The target is bacterial thioredoxin.

Target sequence: MAEQITDALFDAVVTKSTIPVLVDFWAPWCGPCRALGPTIDELAAEYEGRVRVVKMNVDENMATPAKFMVRSIPTIILFKNGEIVEQLSGAVPKETIAGILEAKALA

Starting binder sequence: GEEEEEQPWSIEDAMEMLKLIKMAVKIQKKGKKASKKEKKKLKRKLKKFYKEMKKRGMGEDFKEAMKYLIEEYKLSPEITKIIKEALR

All structures and binding effects described here are predictions, not measurements, and they may be mistaken.

## Trial 1: positions 6, 9 and 18

For Glu6Thr/Trp9Pro/Leu18Lys, the model expects binding to fall sharply. In the starting binder, loop residue Glu6 grazes target Pro32, and Leu18 in helix 1 rests against target Asp59. Trp9, also in the loop, lies against target Trp29, Cys30 and Ile73 and forms a backbone hydrogen bond with Ile73.

The variant cannot be placed reliably on the target. Proline lacks both the large indole ring and a backbone NH, making Trp9Pro a plausible cause, although the three changes cannot be separated.

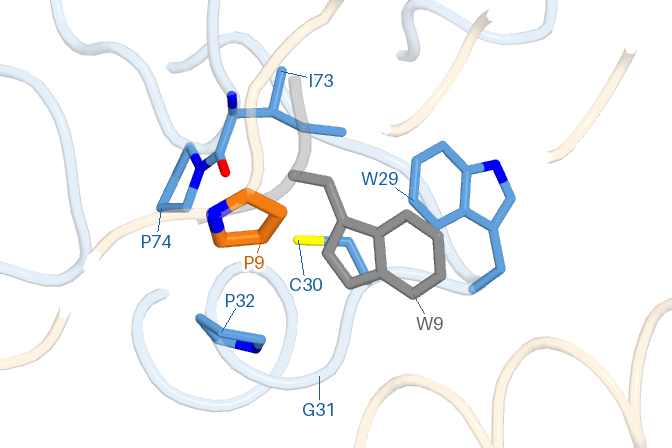
Trp9Pro near target Trp29, Cys30 and Ile73, with the old side chain in gray, the new one in orange and target residues in blue. The close-ups each come from a single predicted structure, whose polar contacts are dashed; a bond that most other predictions lack is treated as absent in the text.

## Trial 2: position 14

With Ala14Leu, the binder is predicted to end up binding much worse. Ala14, in helix 1, sets its methyl group against target Trp29. With leucine there, the model finds no dependable arrangement for the complex. Both residues are hydrophobic and favor helices, so the likely difficulty is size: leucine may not fit where the helix closely approaches the target.

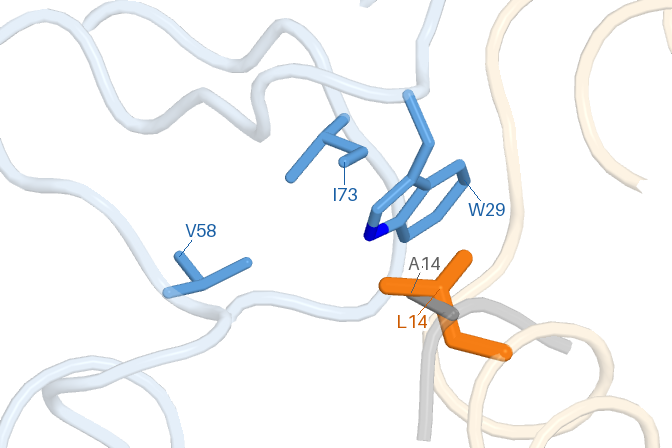
Ala14Leu beside target Trp29, Val58 and Ile73.

## Trial 3: positions 11, 65 and 69

In the Ile11Val/Ala65Leu/Leu69Pro variant, predicted recognition of the target is far poorer. Ile11, in helix 1, contacts target Val58 and Arg71 and shares a backbone hydrogen bond with Arg71. Ala65 and Leu69, in helix 3, both lean on target Trp29.

No trustworthy bound structure emerges. Valine shortens one contact, leucine may crowd another, and proline tends to break helices, so any of them could contribute.

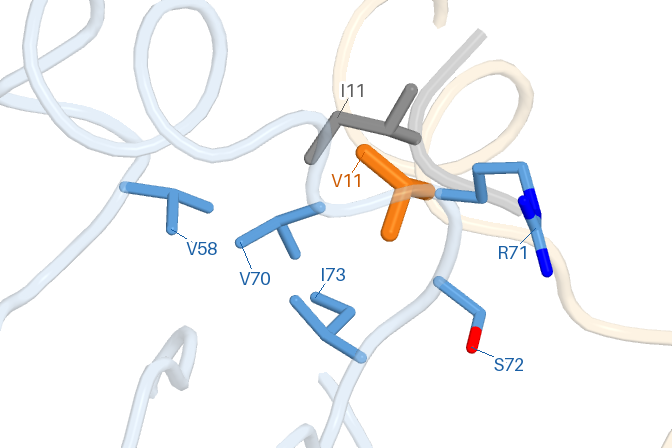
Ile11Val near target Val58, Val70 and Arg71, with the variant laid onto the earlier design's pose.

## Trial 4: position 65

The Ala65Ser change is predicted to leave affinity about where it was. Serine keeps alanine's contact with target Trp29 and adds a hydrogen bond to that residue's backbone. A new hydrogen bond need not bring a net gain, since the hydroxyl must give up water to form it. The starting binder remains the best design so far.

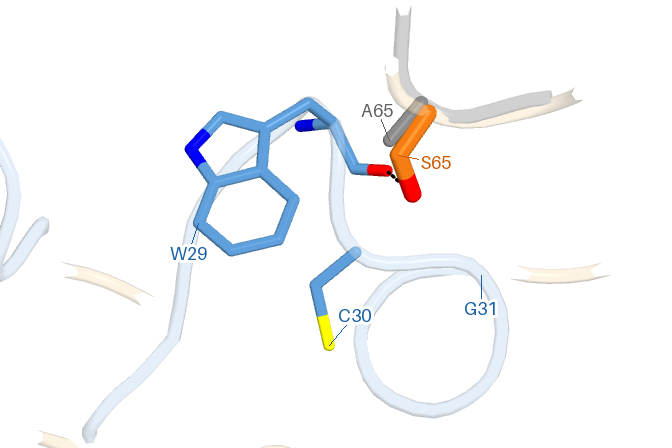
Ala65Ser beside target Trp29, Cys30 and Gly31.

## Trial 5: position 6

Following Glu6Met, modelled binding is enhanced. Where the glutamate only brushed target Pro32, methionine settles against Gly31, Pro32 and Ala35. This helical patch of the target is largely nonpolar and probably suits a flexible hydrophobic chain better than a carboxylate. The gain comes despite the loss of a salt bridge between binder Glu64 and target Arg34. Met6 is carried forward.

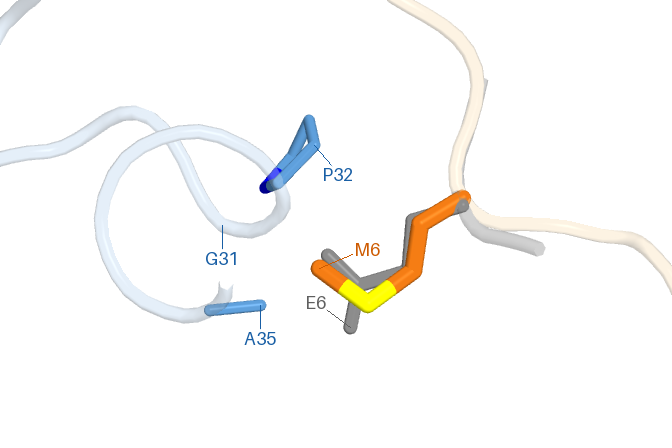
Glu6Met near target Gly31, Pro32 and Ala35.

## Trial 6: position 65 with Met6 present

If the binder now acquires Ala65Ser, the complex is expected to be more stable. As in trial 4, the serine touches target Trp29 and hydrogen bonds to its backbone. The contacts do not explain why the outcome differs, but the comparison suggests that a change's value can depend on the rest of the sequence. Ser65 joins Met6 in the best design so far.

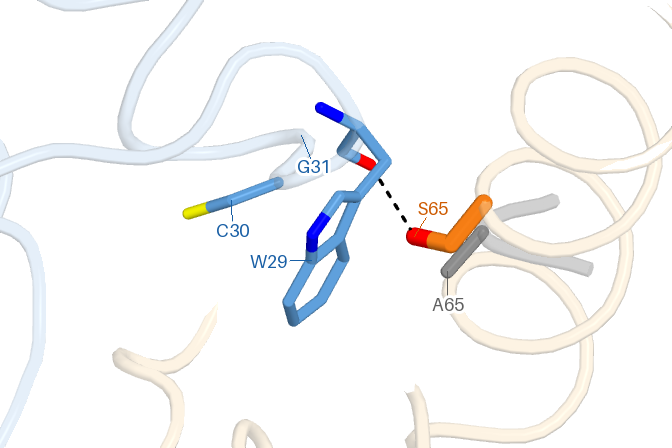
Ala65Ser in the Met6 binder, beside target Trp29, Cys30 and Gly31.

## Trial 7: position 6

For Met6Asn, the model expects binding to fall. Methionine covers target Gly31 and Pro32, whereas the shorter, polar asparagine only skims Pro32 and Ala35. Both glutamate and asparagine fare worse here than methionine, which suggests that nonpolar contact matters more than simply removing a charge. Met6 stays.

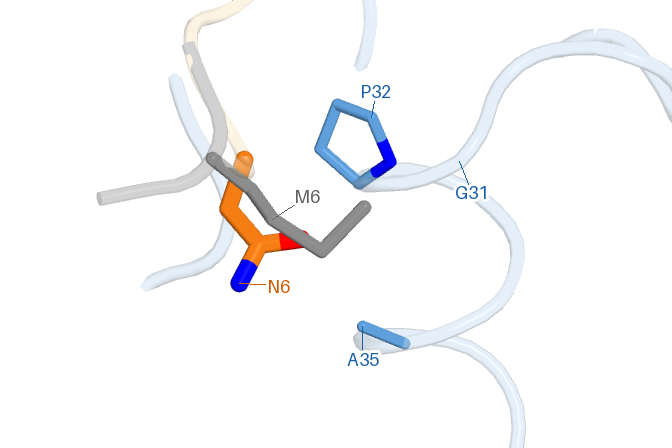
Met6Asn near target Gly31, Pro32 and Ala35.

## Trial 8: position 9

With Trp9Phe, the binder ends up binding far worse in the prediction. Trp9 spans target Trp29, Cys30, Pro32 and Ile73, alongside its backbone hydrogen bond to Ile73. The phenylalanine variant has no convincing placement on the target. Aromatic character alone is evidently insufficient, and the indole's larger surface or particular shape probably matters. This single change also strengthens the suspicion of Trp9Pro in trial 1.

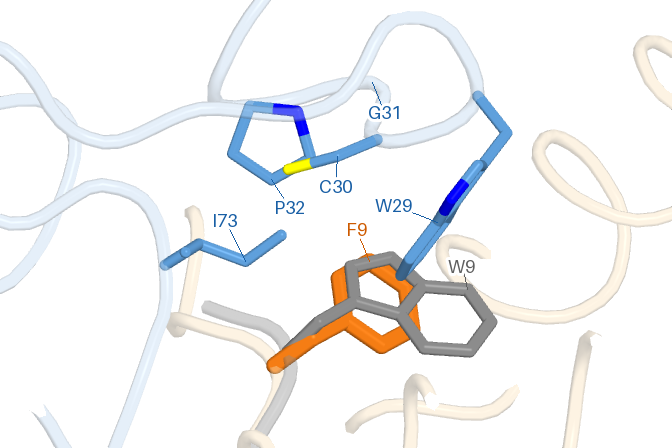
Trp9Phe among target Trp29, Cys30, Pro32 and Ile73.

## Trial 9: positions 7, 14 and 18

In the Gln7Asn/Ala14Ser/Leu18Asp variant, computed recognition is much poorer. Loop residue Gln7 has only a glancing contact with target Pro32, while Ala14 meets target Trp29 and Leu18 meets target Asp59.

The model cannot settle on a bound arrangement. Serine would put a hydroxyl against an aromatic surface, and aspartate would bring negative charge beside target Asp59. Either could be costly, but neither is tested alone.

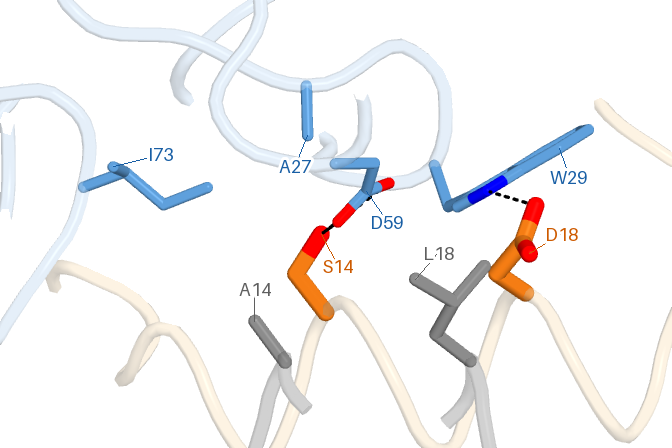
Ala14Ser and Leu18Asp near target Trp29, Asp59 and Ile73.

## Trial 10: positions 7, 11 and 67

The Gln7Arg/Ile11Met/Lys67Glu combination boosts predicted affinity. Arg7 grazes target Pro32 as glutamine did, and position 67 in helix 3 makes no lasting target contact with either side chain. In the best design so far, Ile11 touches target Val70, Arg71 and Ser72. Methionine keeps these contacts and the backbone hydrogen bond to Arg71, and also reaches Val58.

Elsewhere, binder Ile21 meets target Trp29, binder Tyr68 meets target Arg34, and binder Glu64 regains its salt bridge to Arg34. Methionine's reach is an attractive explanation, but the credit belongs to the set, and all three changes are kept.

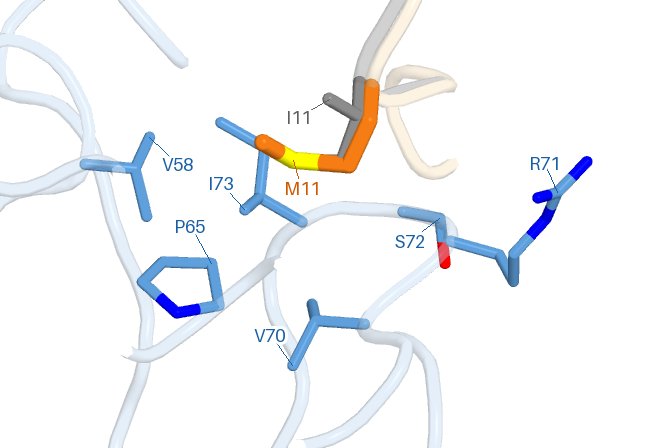
Ile11Met near target Val58, Val70, Arg71 and Ser72.

## Trial 11: positions 8, 14 and 65

Following Pro8Glu/Ala14Leu/Ser65Ala, predicted binding is greatly reduced, although several contacts are new. Loop residue Pro8 touches the target only lightly, whereas Glu8 lies against target Ser72, Ser89 and Gly90, hydrogen bonding to Ser72 and the Gly90 backbone. Leu14 extends beyond target Trp29 to Val58 and Met62, and Arg7 moves closer against target Pro32.

However, Ala65 cannot make serine's hydrogen bond, binder Trp9 loses target Pro32, and binder Met11 loses target Val70 and Ser72. In light of trial 2, Leu14 may be wedging its neighbors away from the target. Added contacts can be a poor trade when established ones are disturbed.

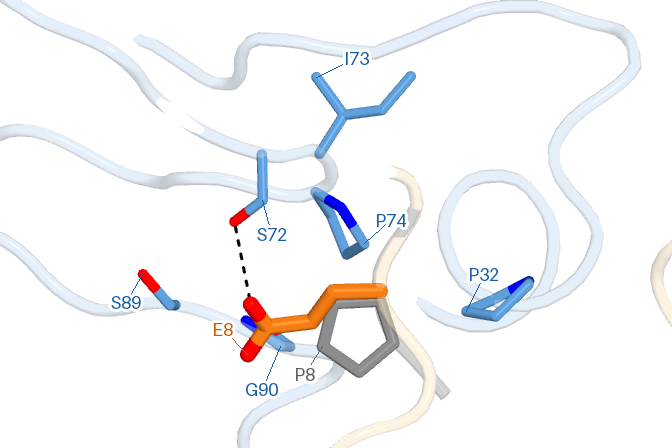
Pro8Glu near target Ser72, Ser89 and Gly90.

## Trial 12: positions 3, 64 and 68

Should the binder acquire Glu3Gln/Glu64Met/Tyr68Phe, the complex is expected to be about as stable as before. Position 3, in the loop, has no steady target contact in either form. In helix 3, Met64 gives up the salt bridge to target Arg34 and just brushes Gly31. Phe68 retains tyrosine's contacts with target Trp29 and Arg34 but exchanges Pro28 for Gly31.

Binder Leu69 leaves target Trp29, while binder Glu72 meets target Pro28 and binder Tyr73 hydrogen bonds to target Asp59. Gains and losses may cancel, and the changes are not kept.

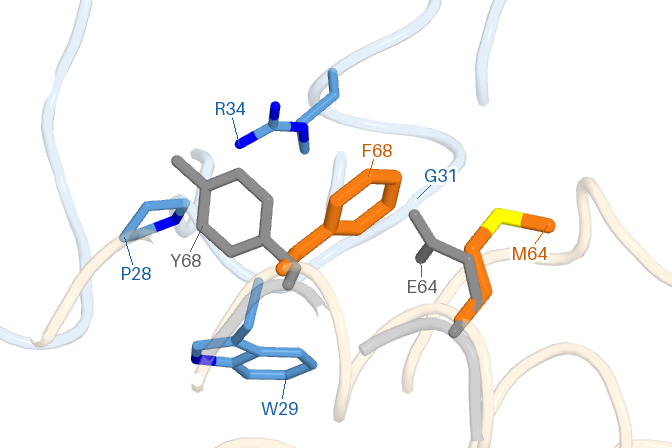
Tyr68Phe and Glu64Met near target Pro28, Trp29, Gly31 and Arg34.

## Trial 13: position 11

For Met11Leu, the model expects binding to fall. Leucine preserves the contacts with target Val58 and Arg71 and the backbone hydrogen bond, but loses Val70 and Ser72. Both side chains are hydrophobic, so shape probably decides: unbranched methionine may follow this target loop more easily. Met11 stays.

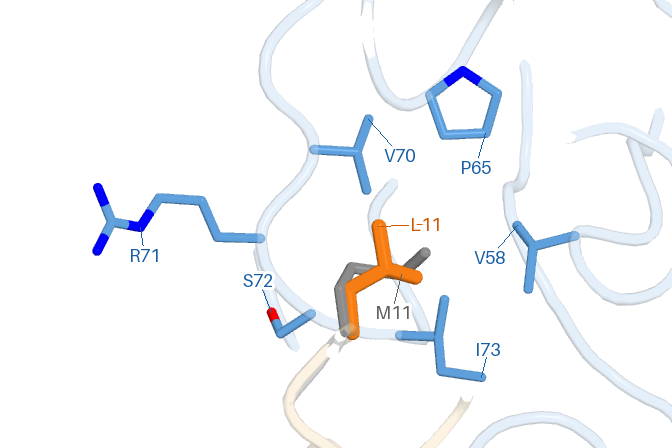
Met11Leu near target Val58, Val70, Arg71 and Ser72.

## Trial 14: positions 7, 14 and 17

With Arg7Glu/Ala14Lys/Met17Lys, the binder is predicted to bind much worse. Arg7 is peripheral, grazing target Pro32, but Ala14 and Met17 in helix 1 both rest on target Trp29. The variant yields no reliable complex. Placing lysines here could bury charge and crowd position 14, though the individual effects remain unknown.

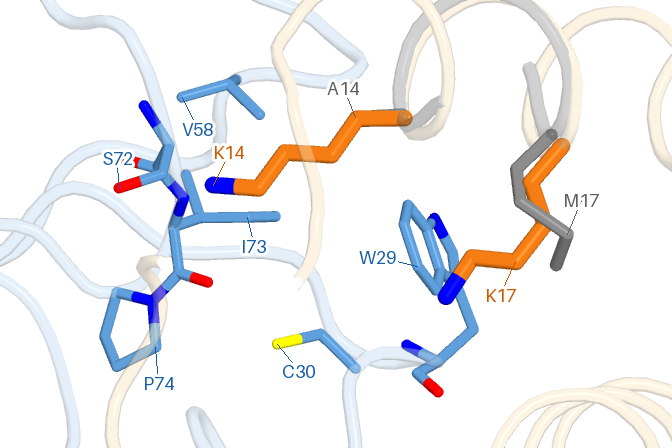
Ala14Lys and Met17Lys near target Trp29, Val58 and Ile73, with the variant laid onto the earlier design's pose.

## Trial 15: positions 10, 18 and 69

In the Ser10Pro/Leu18Asn/Leu69Val variant, predicted recognition is better. Pro10, like the serine it replaces, only skims target Arg71 and Ser72, though it may stiffen the loop just before helix 1. Asn18 keeps leucine's contact with target Asp59 and adds a hydrogen bond to its backbone. The shorter Val69 has only slight contact with target Trp29, and binder Met11 loses target Ser72.

A neutral amide plausibly suits the polar site at position 18, but its contribution is not isolated. All three changes are carried forward.

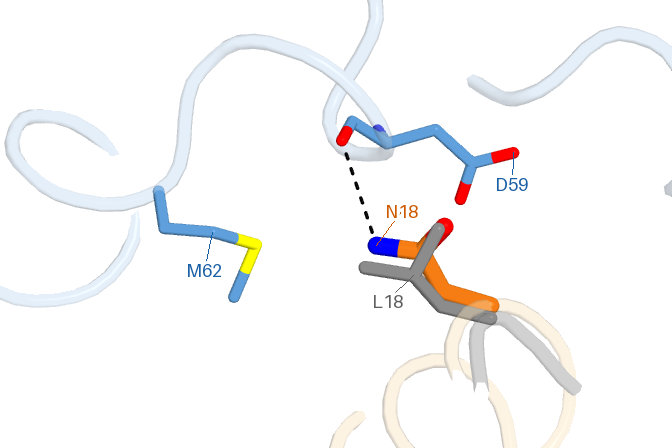
Leu18Asn near target Asp59 and Met62.

## Trial 16: position 68

The Tyr68Phe change is predicted to spare affinity for the target. Phenylalanine touches target Pro28, Trp29 and Arg34 just as tyrosine does, suggesting that the ring supplies the useful contact and the hydroxyl adds little. With no clear gain, Tyr68 is retained.

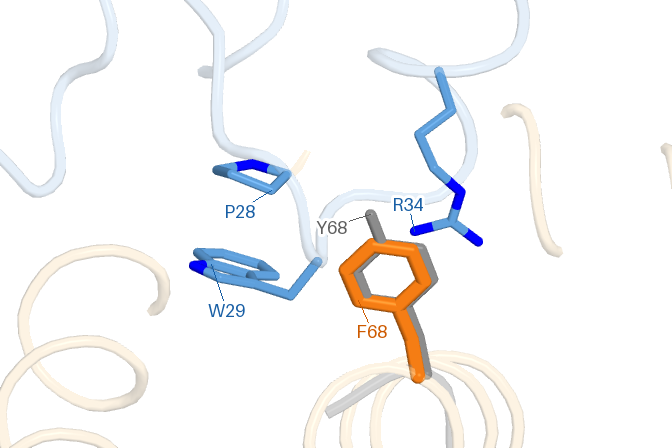
Tyr68Phe beside target Pro28, Trp29 and Arg34.

## The final design

The best design overall comes from trial 15 and carries Glu6Met/Gln7Arg/Ser10Pro/Ile11Met/Leu18Asn/Ala65Ser/Lys67Glu/Leu69Val. It is predicted to bind far better than the starting binder, and its interface is modelled with confidence.

Final binder sequence: GEEEEMRPWPMEDAMEMNKLIKMAVKIQKKGKKASKKEKKKLKRKLKKFYKEMKKRGMGEDFKESMEYVIEEYKLSPEITKIIKEALR

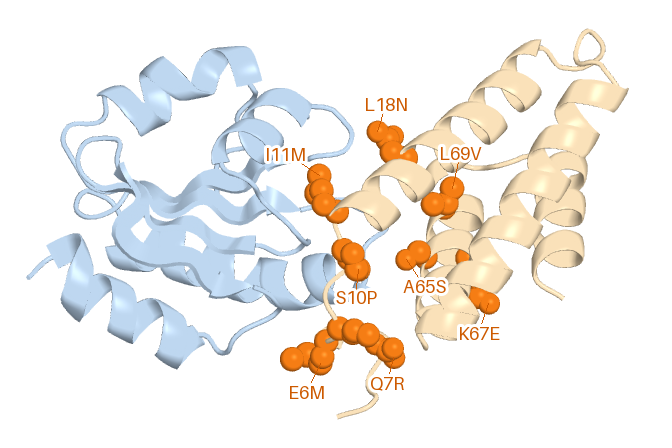
The whole final complex, with the target in pale blue, the binder in pale orange and side chains that differ from the start as orange spheres.

## What the target wants from a binder

The predictions favor a binder that surrounds target Trp29, here using Trp9, Ala14, Met17, Ile21, Ser65 and Tyr68. They most clearly favor tryptophan at position 9 and the small alanine at 14. Position 65 suits serine, whose hydroxyl reaches the target backbone, at least with Met6 present. Position 68 accepts either tyrosine or phenylalanine.

Binder positions 9 and 11 also hold backbone hydrogen bonds to target Ile73 and Arg71, and methionine is preferred to leucine at 11. Binder Met15 contacts target Met62 but is never varied. Asparagine at 18 suits target Asp59 as part of a favorable combination, while the salt bridge from binder Glu64 to target Arg34 appears dispensable. Methionine is favored over polar residues at position 6, although it is not among the main contacts of the final model.

The predictions argue against shrinking Trp9 or enlarging Ala14. Less certainly, because these changes occur only in combinations, they discourage charged side chains at 14, 17 and 18, and bulk at 65 or proline at 69 in helix 3.